A lysine on a helix, flanked by a serine and a patch of hydrophobic side chains, marked the site on this domain of a human Werner syndrome protein variant. The binder was a nanobody, and both chains were numbered sequentially. No binding measurements were used; every structure and effect was predicted.

Target: GSSGSSGSSQPVISAQEQETQIVLYGKLVEARQKHANKMDVPPAILATNKILVDMAKMRPTTVENVKRIDGVSEGKAAMLAPLWEVIKHFCQTNSVQTDLFSSTKPQSGPSSG

Starting nanobody: QVQLVETGGGLVQAGGSLRLSCAASGNSPSFVVMGWYRQAPGKQRELVAAIDDDGLALYADSVQGRFTISRDNAKNAVYLQMNSLTPEDTAVYFCNAKRFRGRSSSRFEAYWGQGTQVTVSS

Predicted complex (target, then binder):
Amino acid sequence: GSSGSSGSSQPVISAQEQETQIVLYGKLVEARQKHANKMDVPPAILATNKILVDMAKMRPTTVENVKRIDGVSEGKAAMLAPLWEVIKHFCQTNSVQTDLFSSTKPQSGPSSG
Amino acid sequence: QVQLVETGGGLVQAGGSLRLSCAASGNSPSFVVMGWYRQAPGKQRELVAAIDDDGLALYADSVQGRFTISRDNAKNAVYLQMNSLTPEDTAVYFCNAKRFRGRSSSRFEAYWGQGTQVTVSS
Repeated sequence: GSSGSSGSSQPVISAQEQETQIVLYGKLVEARQKHANKMDVPPAILATNKILVDMAKMRPTTVENVKRIDGVSEGKAAMLAPLWEVIKHFCQTNSVQTDLFSSTKPQSGPSSG
Repeated sequence: QVQLVETGGGLVQAGGSLRLSCAASGNSPSFVVMGWYRQAPGKQRELVAAIDDDGLALYADSVQGRFTISRDNAKNAVYLQMNSLTPEDTAVYFCNAKRFRGRSSSRFEAYWGQGTQVTVSS
């Protein structure tokens, strides 16, 4: 056996990407609290901590992409719009990419802007 | 019109149990969140338990471990099993249900039942 590389290595994210996810996660926690209060639901009913971690990692900005997050039901997806708007703003301000999903292409949205 | 009807309240001795039921009328839409709130005399209404359409349940600290919320999506119904009741649980209990109206992500509607009295004697 020539190759010394064994098995799958865990994904290694850069320190910059790790810091981006931590900061975005904090902003999503704040937004979750604000909007849960407006909707009169406990924050975790709106989005669990795991959902927020996945949103900070994958950074969905559309209803179609947020549905791809584990734990987001069809009925819950629209409740998360205030959170993906936070992602849009944060990523624009910090010049980082959004919608980091695998090669499966989401359905075409409405008119391009 | 959506109407929520609570049943199952009443008088019970401390240490006892009650089961509350709440069902939506007729051709009600699917609800994304259902829950129970309570209001004791002279106090503000407080959340007791909430459950989403996937069955994720959360509880107020004061009832954790004693109360269990569940739902039947096919019947548009939510239930609250209340065990180990104490006089501090005495309150009017209200059923609540929430949905998003239409396709707008910013709109939701909340519906309330008329309440059912739970009285726990010492």

Initially, the binder's Asp52 formed a salt bridge with that lysine, Lys76, and Asp53 hydrogen-bonded to target Ser73. Binder Tyr37 and Lys98 hydrogen-bonded to the backbone of target Asp40, while nonpolar side chains covered target Met39, Val41, Pro42, Ile45 and Met79. Each mutant was made from, and compared with, the template, meaning the best nanobody so far.

## Mutant 1: D52R, D53N, D54Q

With D52R, D53N and D54Q in CDR2, the nanobody was expected to be a much weaker binder. No reliable binding arrangement emerged. Three acidic residues were removed together, and arginine plausibly repelled target Lys76 where Asp52 had attracted it.

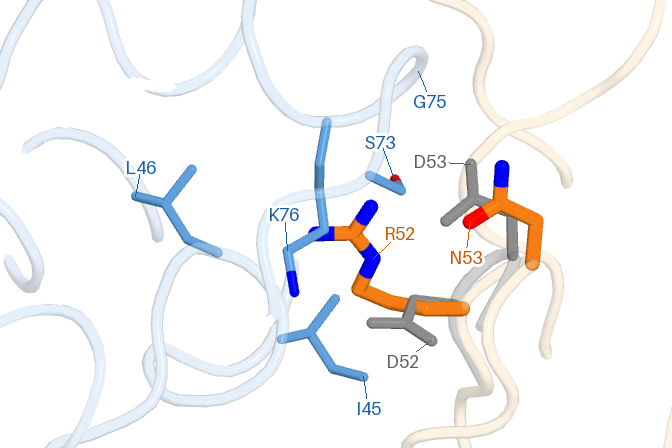
D52R and D53N overlaid on the template's pose near target Ser73 and Lys76, with old side chains gray, new ones orange and target residues blue. Dashes in these pictures mark polar contacts in a single prediction; the text counts only contacts that most of the models share.

## Mutant 2: V32L, V33G, D52E

Combining V32L, V33G and D52E made predicted binding far weaker and left the pose uncertain. In CDR1, Val32 had contacted target Gly75, Lys76 and Met79, and Val33 had contacted Val41 and Ile45. Disturbed packing or a displaced salt bridge could each have been responsible.

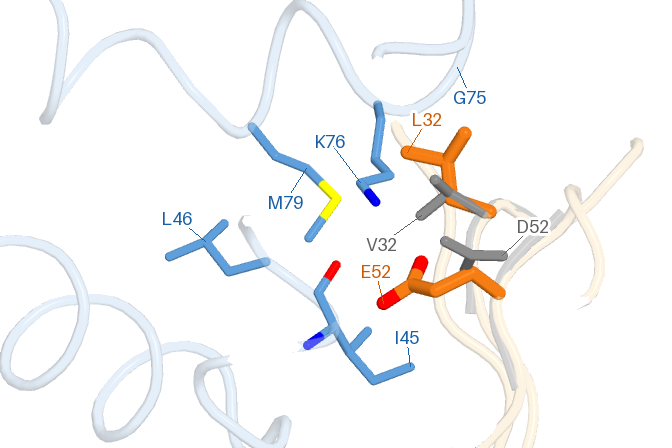
D52E and V32L superimposed on the template's pose beside target Gly75, Lys76 and Met79.

## Mutant 3: A50R, L58M

A much weaker binder was expected from A50R with L58M. The original CDR2 residues had both rested against target Pro42 and Ile45, whereas the mutant could not be placed confidently. A long, charged arginine probably suited this nonpolar patch poorly, although neither edit was tested alone.

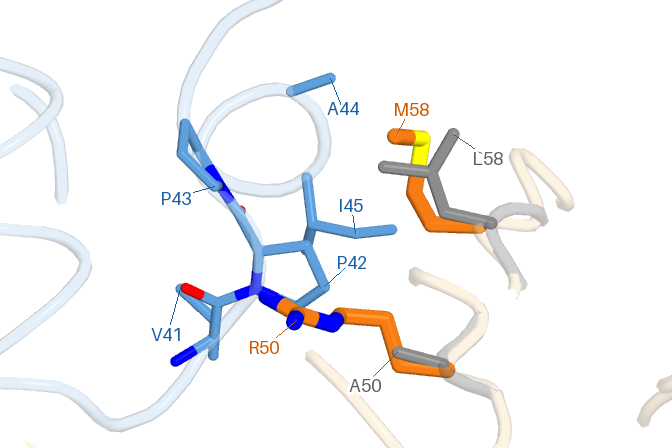
A50R and L58M laid onto the template's pose near target Pro42, Ala44 and Ile45.

## Mutant 4: D52E

D52E alone was expected to give a far weaker binder. Asp52 had contacted target Ile45 and paired with Lys76, but glutamate yielded no dependable pose. Because the charge was unchanged, the extra methylene presumably put the carboxylate out of position.

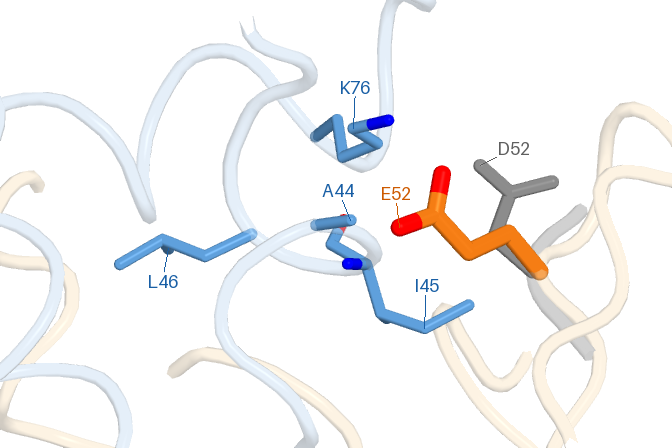
D52E overlaid on the template's pose beside target Ile45 and Lys76.

## Mutant 5: D54Q

D54Q was expected to give a stronger binder, and this mutant became the template. Asp54 had only grazed target Gly71 and Ser73; the longer, neutral glutamine settled against Ser73. This apparently outweighed contacts lost between binder Val33, Ala50 and Asp52 and target Val41, Pro42 and Ile45, respectively. Binder Lys98 also reached target Met39.

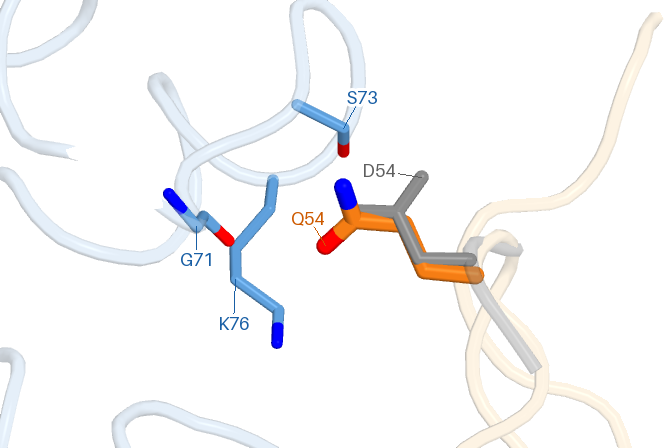
D54Q with target Gly71, Ser73 and Lys76.

## Mutant 6: V33E, D53L, Q54E

The mutant carrying V33E, D53L and Q54E was predicted to bind much more weakly. Its placement was unresolved. Leucine could not reproduce Asp53's hydrogen bond to target Ser73, and Glu33 introduced charge where valine had met target Ile45 and Met79. Either might have contributed.

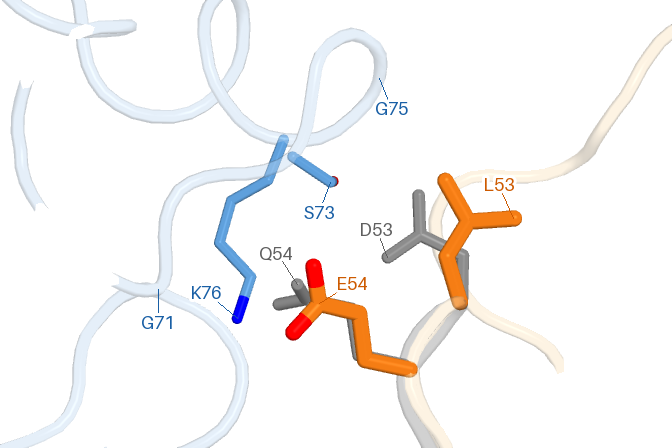
Q54E and D53L superimposed on the template's pose near target Gly71, Ser73 and Lys76.

## Mutant 7: I51Y, F108L

Together, I51Y and F108L were expected to produce a far weaker binder. Binder Ile51 had scarcely reached target Ile45, while Phe108 in CDR3 had lain against target Met39. These contacts did not explain why no convincing pose remained.

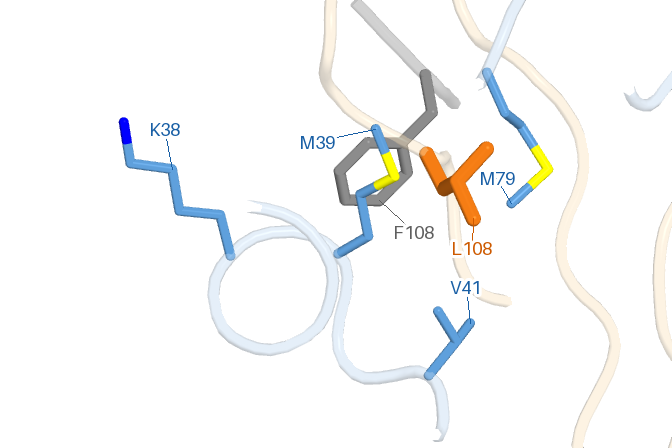
F108L beside target Met39, Val41 and Met79.

## Mutant 8: L56R

For L56R, the expectation was a weaker binder. Leu56 had skimmed target Ala44, Ile45 and Thr48. Arginine hydrogen-bonded to the Ala44 backbone and leaned on Ile45, but approached the positive Lys76, and binder Ala50 lost its Ile45 contact. In this setting, repulsion and lost packing may have outweighed the new bond.

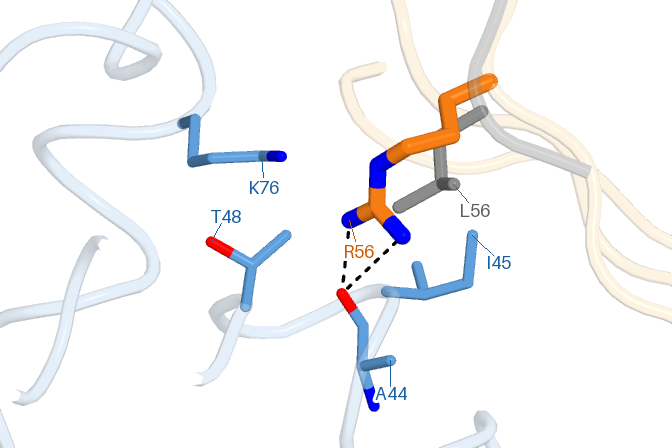
L56R among target Ala44, Ile45, Thr48 and Lys76.

## Mutant 9: A50Y

A50Y was expected to make the nanobody a much weaker binder. Alanine had contacted target Ile45, whereas tyrosine also reached Val41 and Pro42. The wider contact did not account for the outcome, but the earlier arginine mutant also fitted the idea that position 50 had little spare room.

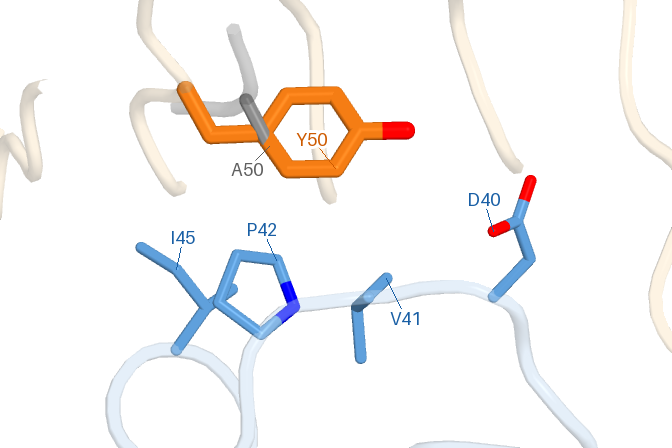
A50Y against target Val41, Pro42 and Ile45.

## Mutant 10: L56R, L58A, G102K

With L56R, L58A and G102K, a stronger binder was expected, and all three edits were carried forward. Arg56 now lay against target Thr48, though still near Lys76. Ala58 kept leucine's contacts with target Pro42 and Ile45 but not Ala44, and position 102 made no consistent contact before or after. Since L56R alone had been unfavorable, its companions evidently mattered, perhaps because the smaller Ala58 let arginine settle differently.

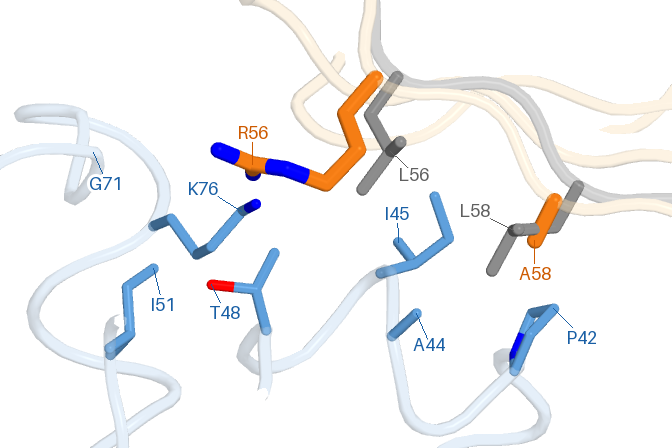
L58A and L56R with target Pro42, Ile45, Thr48 and Lys76.

## Mutant 11: F108E

The F108E mutant was expected to be a stronger binder and replaced the template. Glutamate only brushed target Met39, where phenylalanine had rested, and binder Val32 lost contact with target Met79. Packing therefore did not explain the gain; attraction to nearby target Lys38 was one unconfirmed possibility.

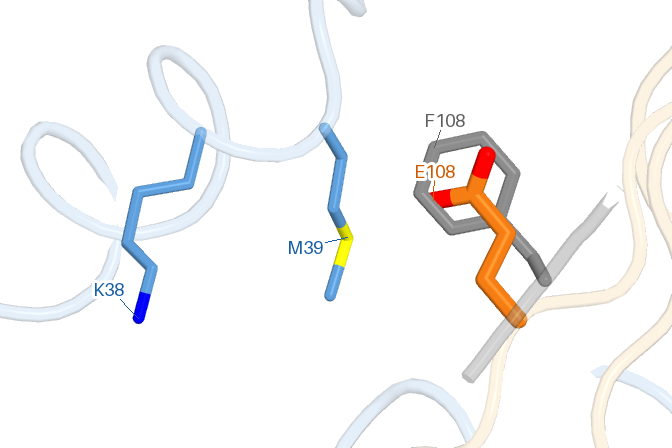
F108E near target Lys38 and Met39.

## Mutant 12: D53V, S104T, S106E

Predicted binding became far weaker with D53V, S104T and S106E, and no trustworthy pose was found. Binder Ser104 had lacked a steady partner, and Ser106 had only skirted target Ala78, Ala81 and Pro82. Removing Asp53's hydrogen bond to target Ser73 was a likely, though not isolated, cause.

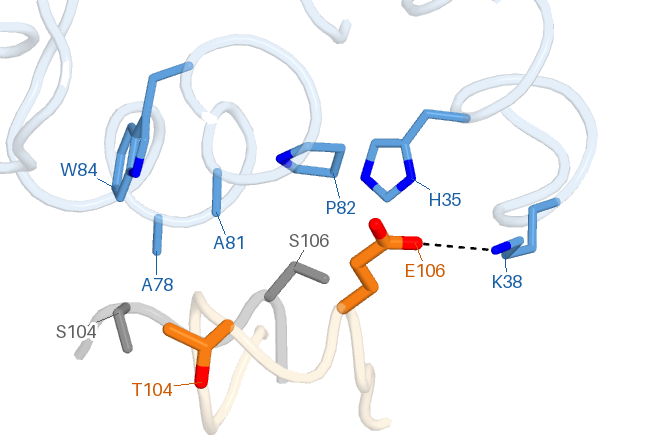
S106E and S104T near target Ala78, Ala81, Pro82 and Trp84.

## Mutant 13: I51A, F100I

I51A paired with F100I was expected to yield a weaker binder. Position 51 remained marginal to the interface. Ile100 retained phenylalanine's contacts with target Ala78 and Met79 but missed Met39, and binder Val32 lost target Lys76. Although binder Lys98 and Glu108 picked up Met39, they may not have compensated for the ring.

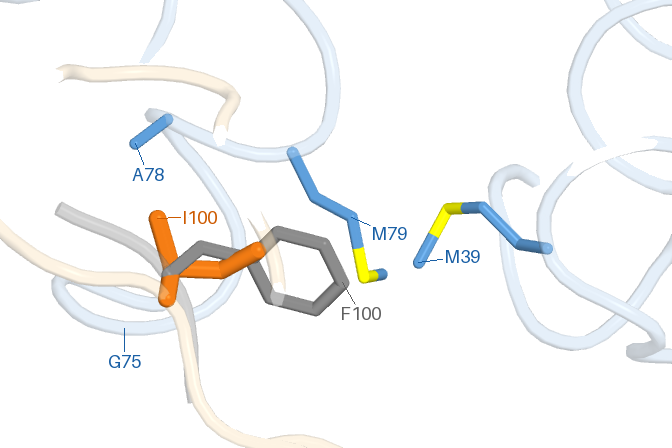
F100I with target Met39, Ala78 and Met79.

## Mutant 14: F100Y, S106L

F100Y paired with S106L was expected to yield a stronger binder, and both entered the template. Tyr100 preserved the ring's reach across target Met39, Ala78 and Met79. Leu106 nestled against target Pro82, which serine had merely grazed, and binder Lys102 gained target Ala81. Broader nonpolar coverage of this helix probably helped, but the edits were not separated.

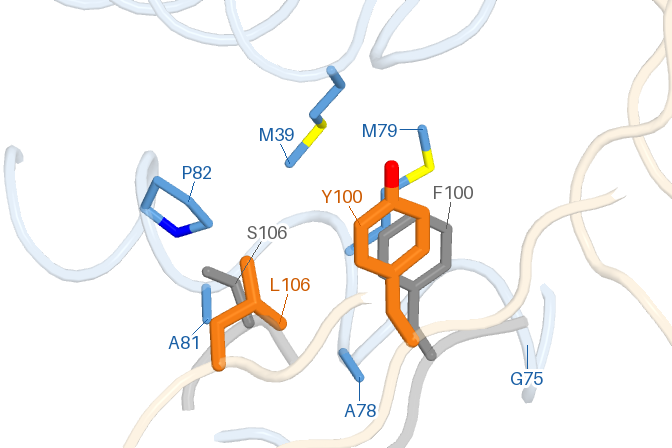
F100Y and S106L beside target Met39, Met79, Ala81 and Pro82.

## Mutant 15: D52F, R56Q

After D52F and R56Q, a far weaker binder was expected. The complex could not be modelled with confidence. Phenylalanine could not form Asp52's salt bridge to target Lys76, which seemed the likelier problem, although Arg56's contact with target Thr48 was also at stake.

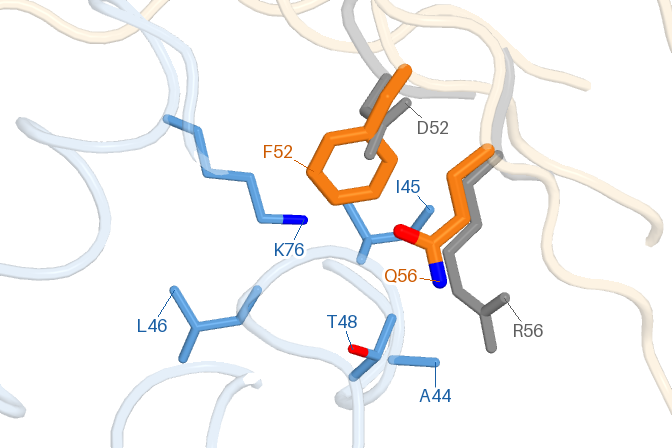
D52F and R56Q near target Ile45, Thr48 and Lys76.

## Mutant 16: D53N

On its own, D53N sharply weakened predicted binding. Asp53 had hydrogen-bonded to target Ser73, whereas asparagine hardly reached it. The two side chains being similar in size, the carboxylate itself appeared important, perhaps as a better hydrogen-bond acceptor and a negative charge near target Lys76.

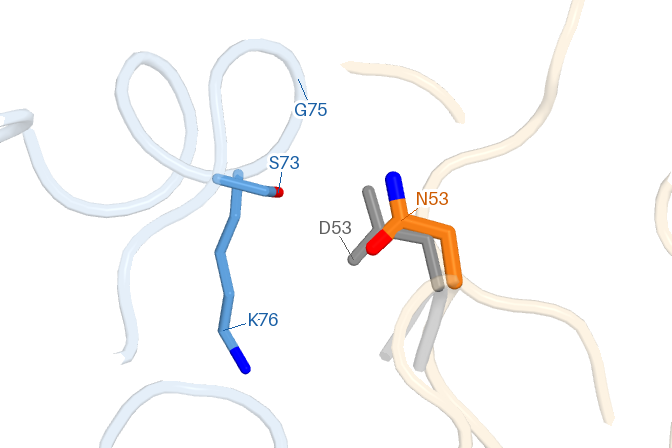
D53N with target Ser73, Gly75 and Lys76.

## Mutant 17: A50Y, D52P, Y100W

The combination of A50Y, D52P and Y100W was expected to be a much weaker binder, with no well-defined pose. A50Y had already been unfavorable alone, and proline removed the charged partner of target Lys76. Whether tryptophan could cover target Met39, Ala78 and Met79 as tyrosine had remained open.

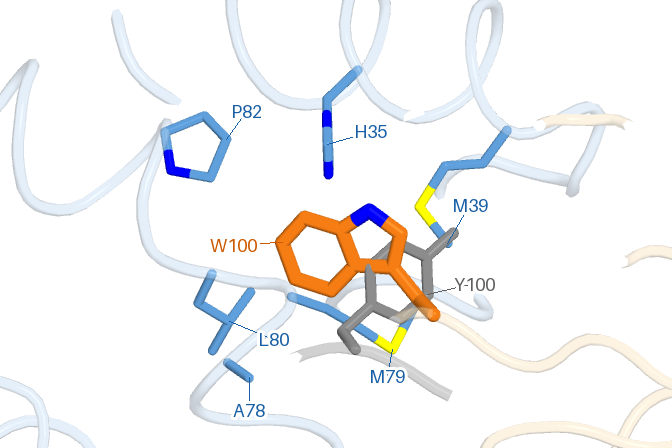
Y100W among target Met39, Ala78, Met79 and Pro82.

## Mutant 18: Y100R

From Y100R, a far weaker binder was expected. Arginine kept target Ala78 but lost tyrosine's contacts with Met39 and Met79. Binder Lys102 and Leu106 also left target Ala81 and Pro82, although Glu108 gained Met79. A flexible, charged side chain apparently anchored CDR3 less well than an aromatic ring against the methionines.

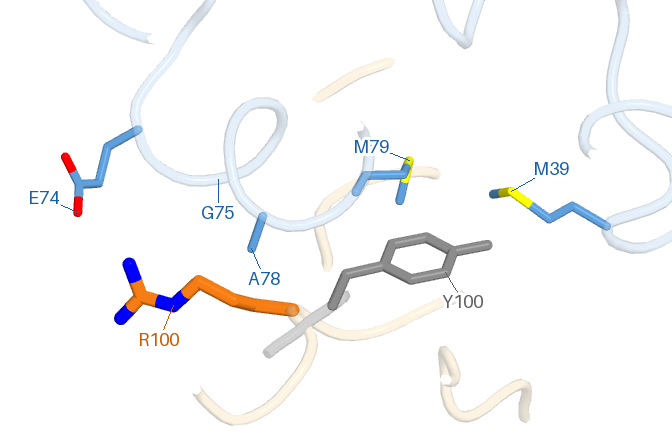
Y100R beside target Met39, Ala78 and Met79.

## The final design and the target's preferences

Mutant 14 was the best overall and was expected to be a much stronger binder than the starting nanobody. It carried D54Q, L56R, L58A, F100Y, G102K, S106L and F108E, and its interface was predicted confidently.

Final nanobody: QVQLVETGGGLVQAGGSLRLSCAASGNSPSFVVMGWYRQAPGKQRELVAAIDDQGRAAYADSVQGRFTISRDNAKNAVYLQMNSLTPEDTAVYFCNAKRYRKRSSLREEAYWGQGTQVTVSS

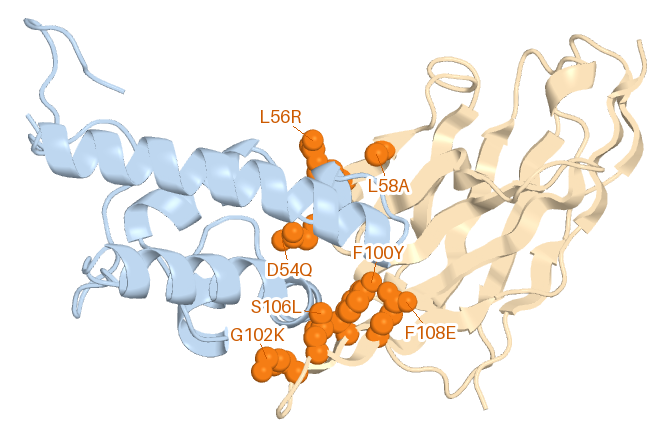
The final complex, with the target pale blue, the binder pale orange and side chains that differed from the start as orange spheres.

The predictions favored aspartates at binder positions 52 and 53, facing target Lys76 and Ser73, and an aromatic ring at 100 spanning target Met39, Ala78 and Met79. They also favored small residues at 50 and, in combination with Arg56 and Lys102, at 58, beside target Pro42. Gln54 and Glu108 each helped individually, while Leu106 against target Pro82 was favored together with Tyr100. Binder Val32, Val33 and Leu47 supplied further nonpolar contact, and Tyr37 held the target's Asp40 backbone, though none was edited alone.

The predictions argued against even conservative replacement of either aspartate, bulk at 50, arginine at 100, and arginine at 56 without accompanying edits. Added contact alone did not ensure stronger predicted binding.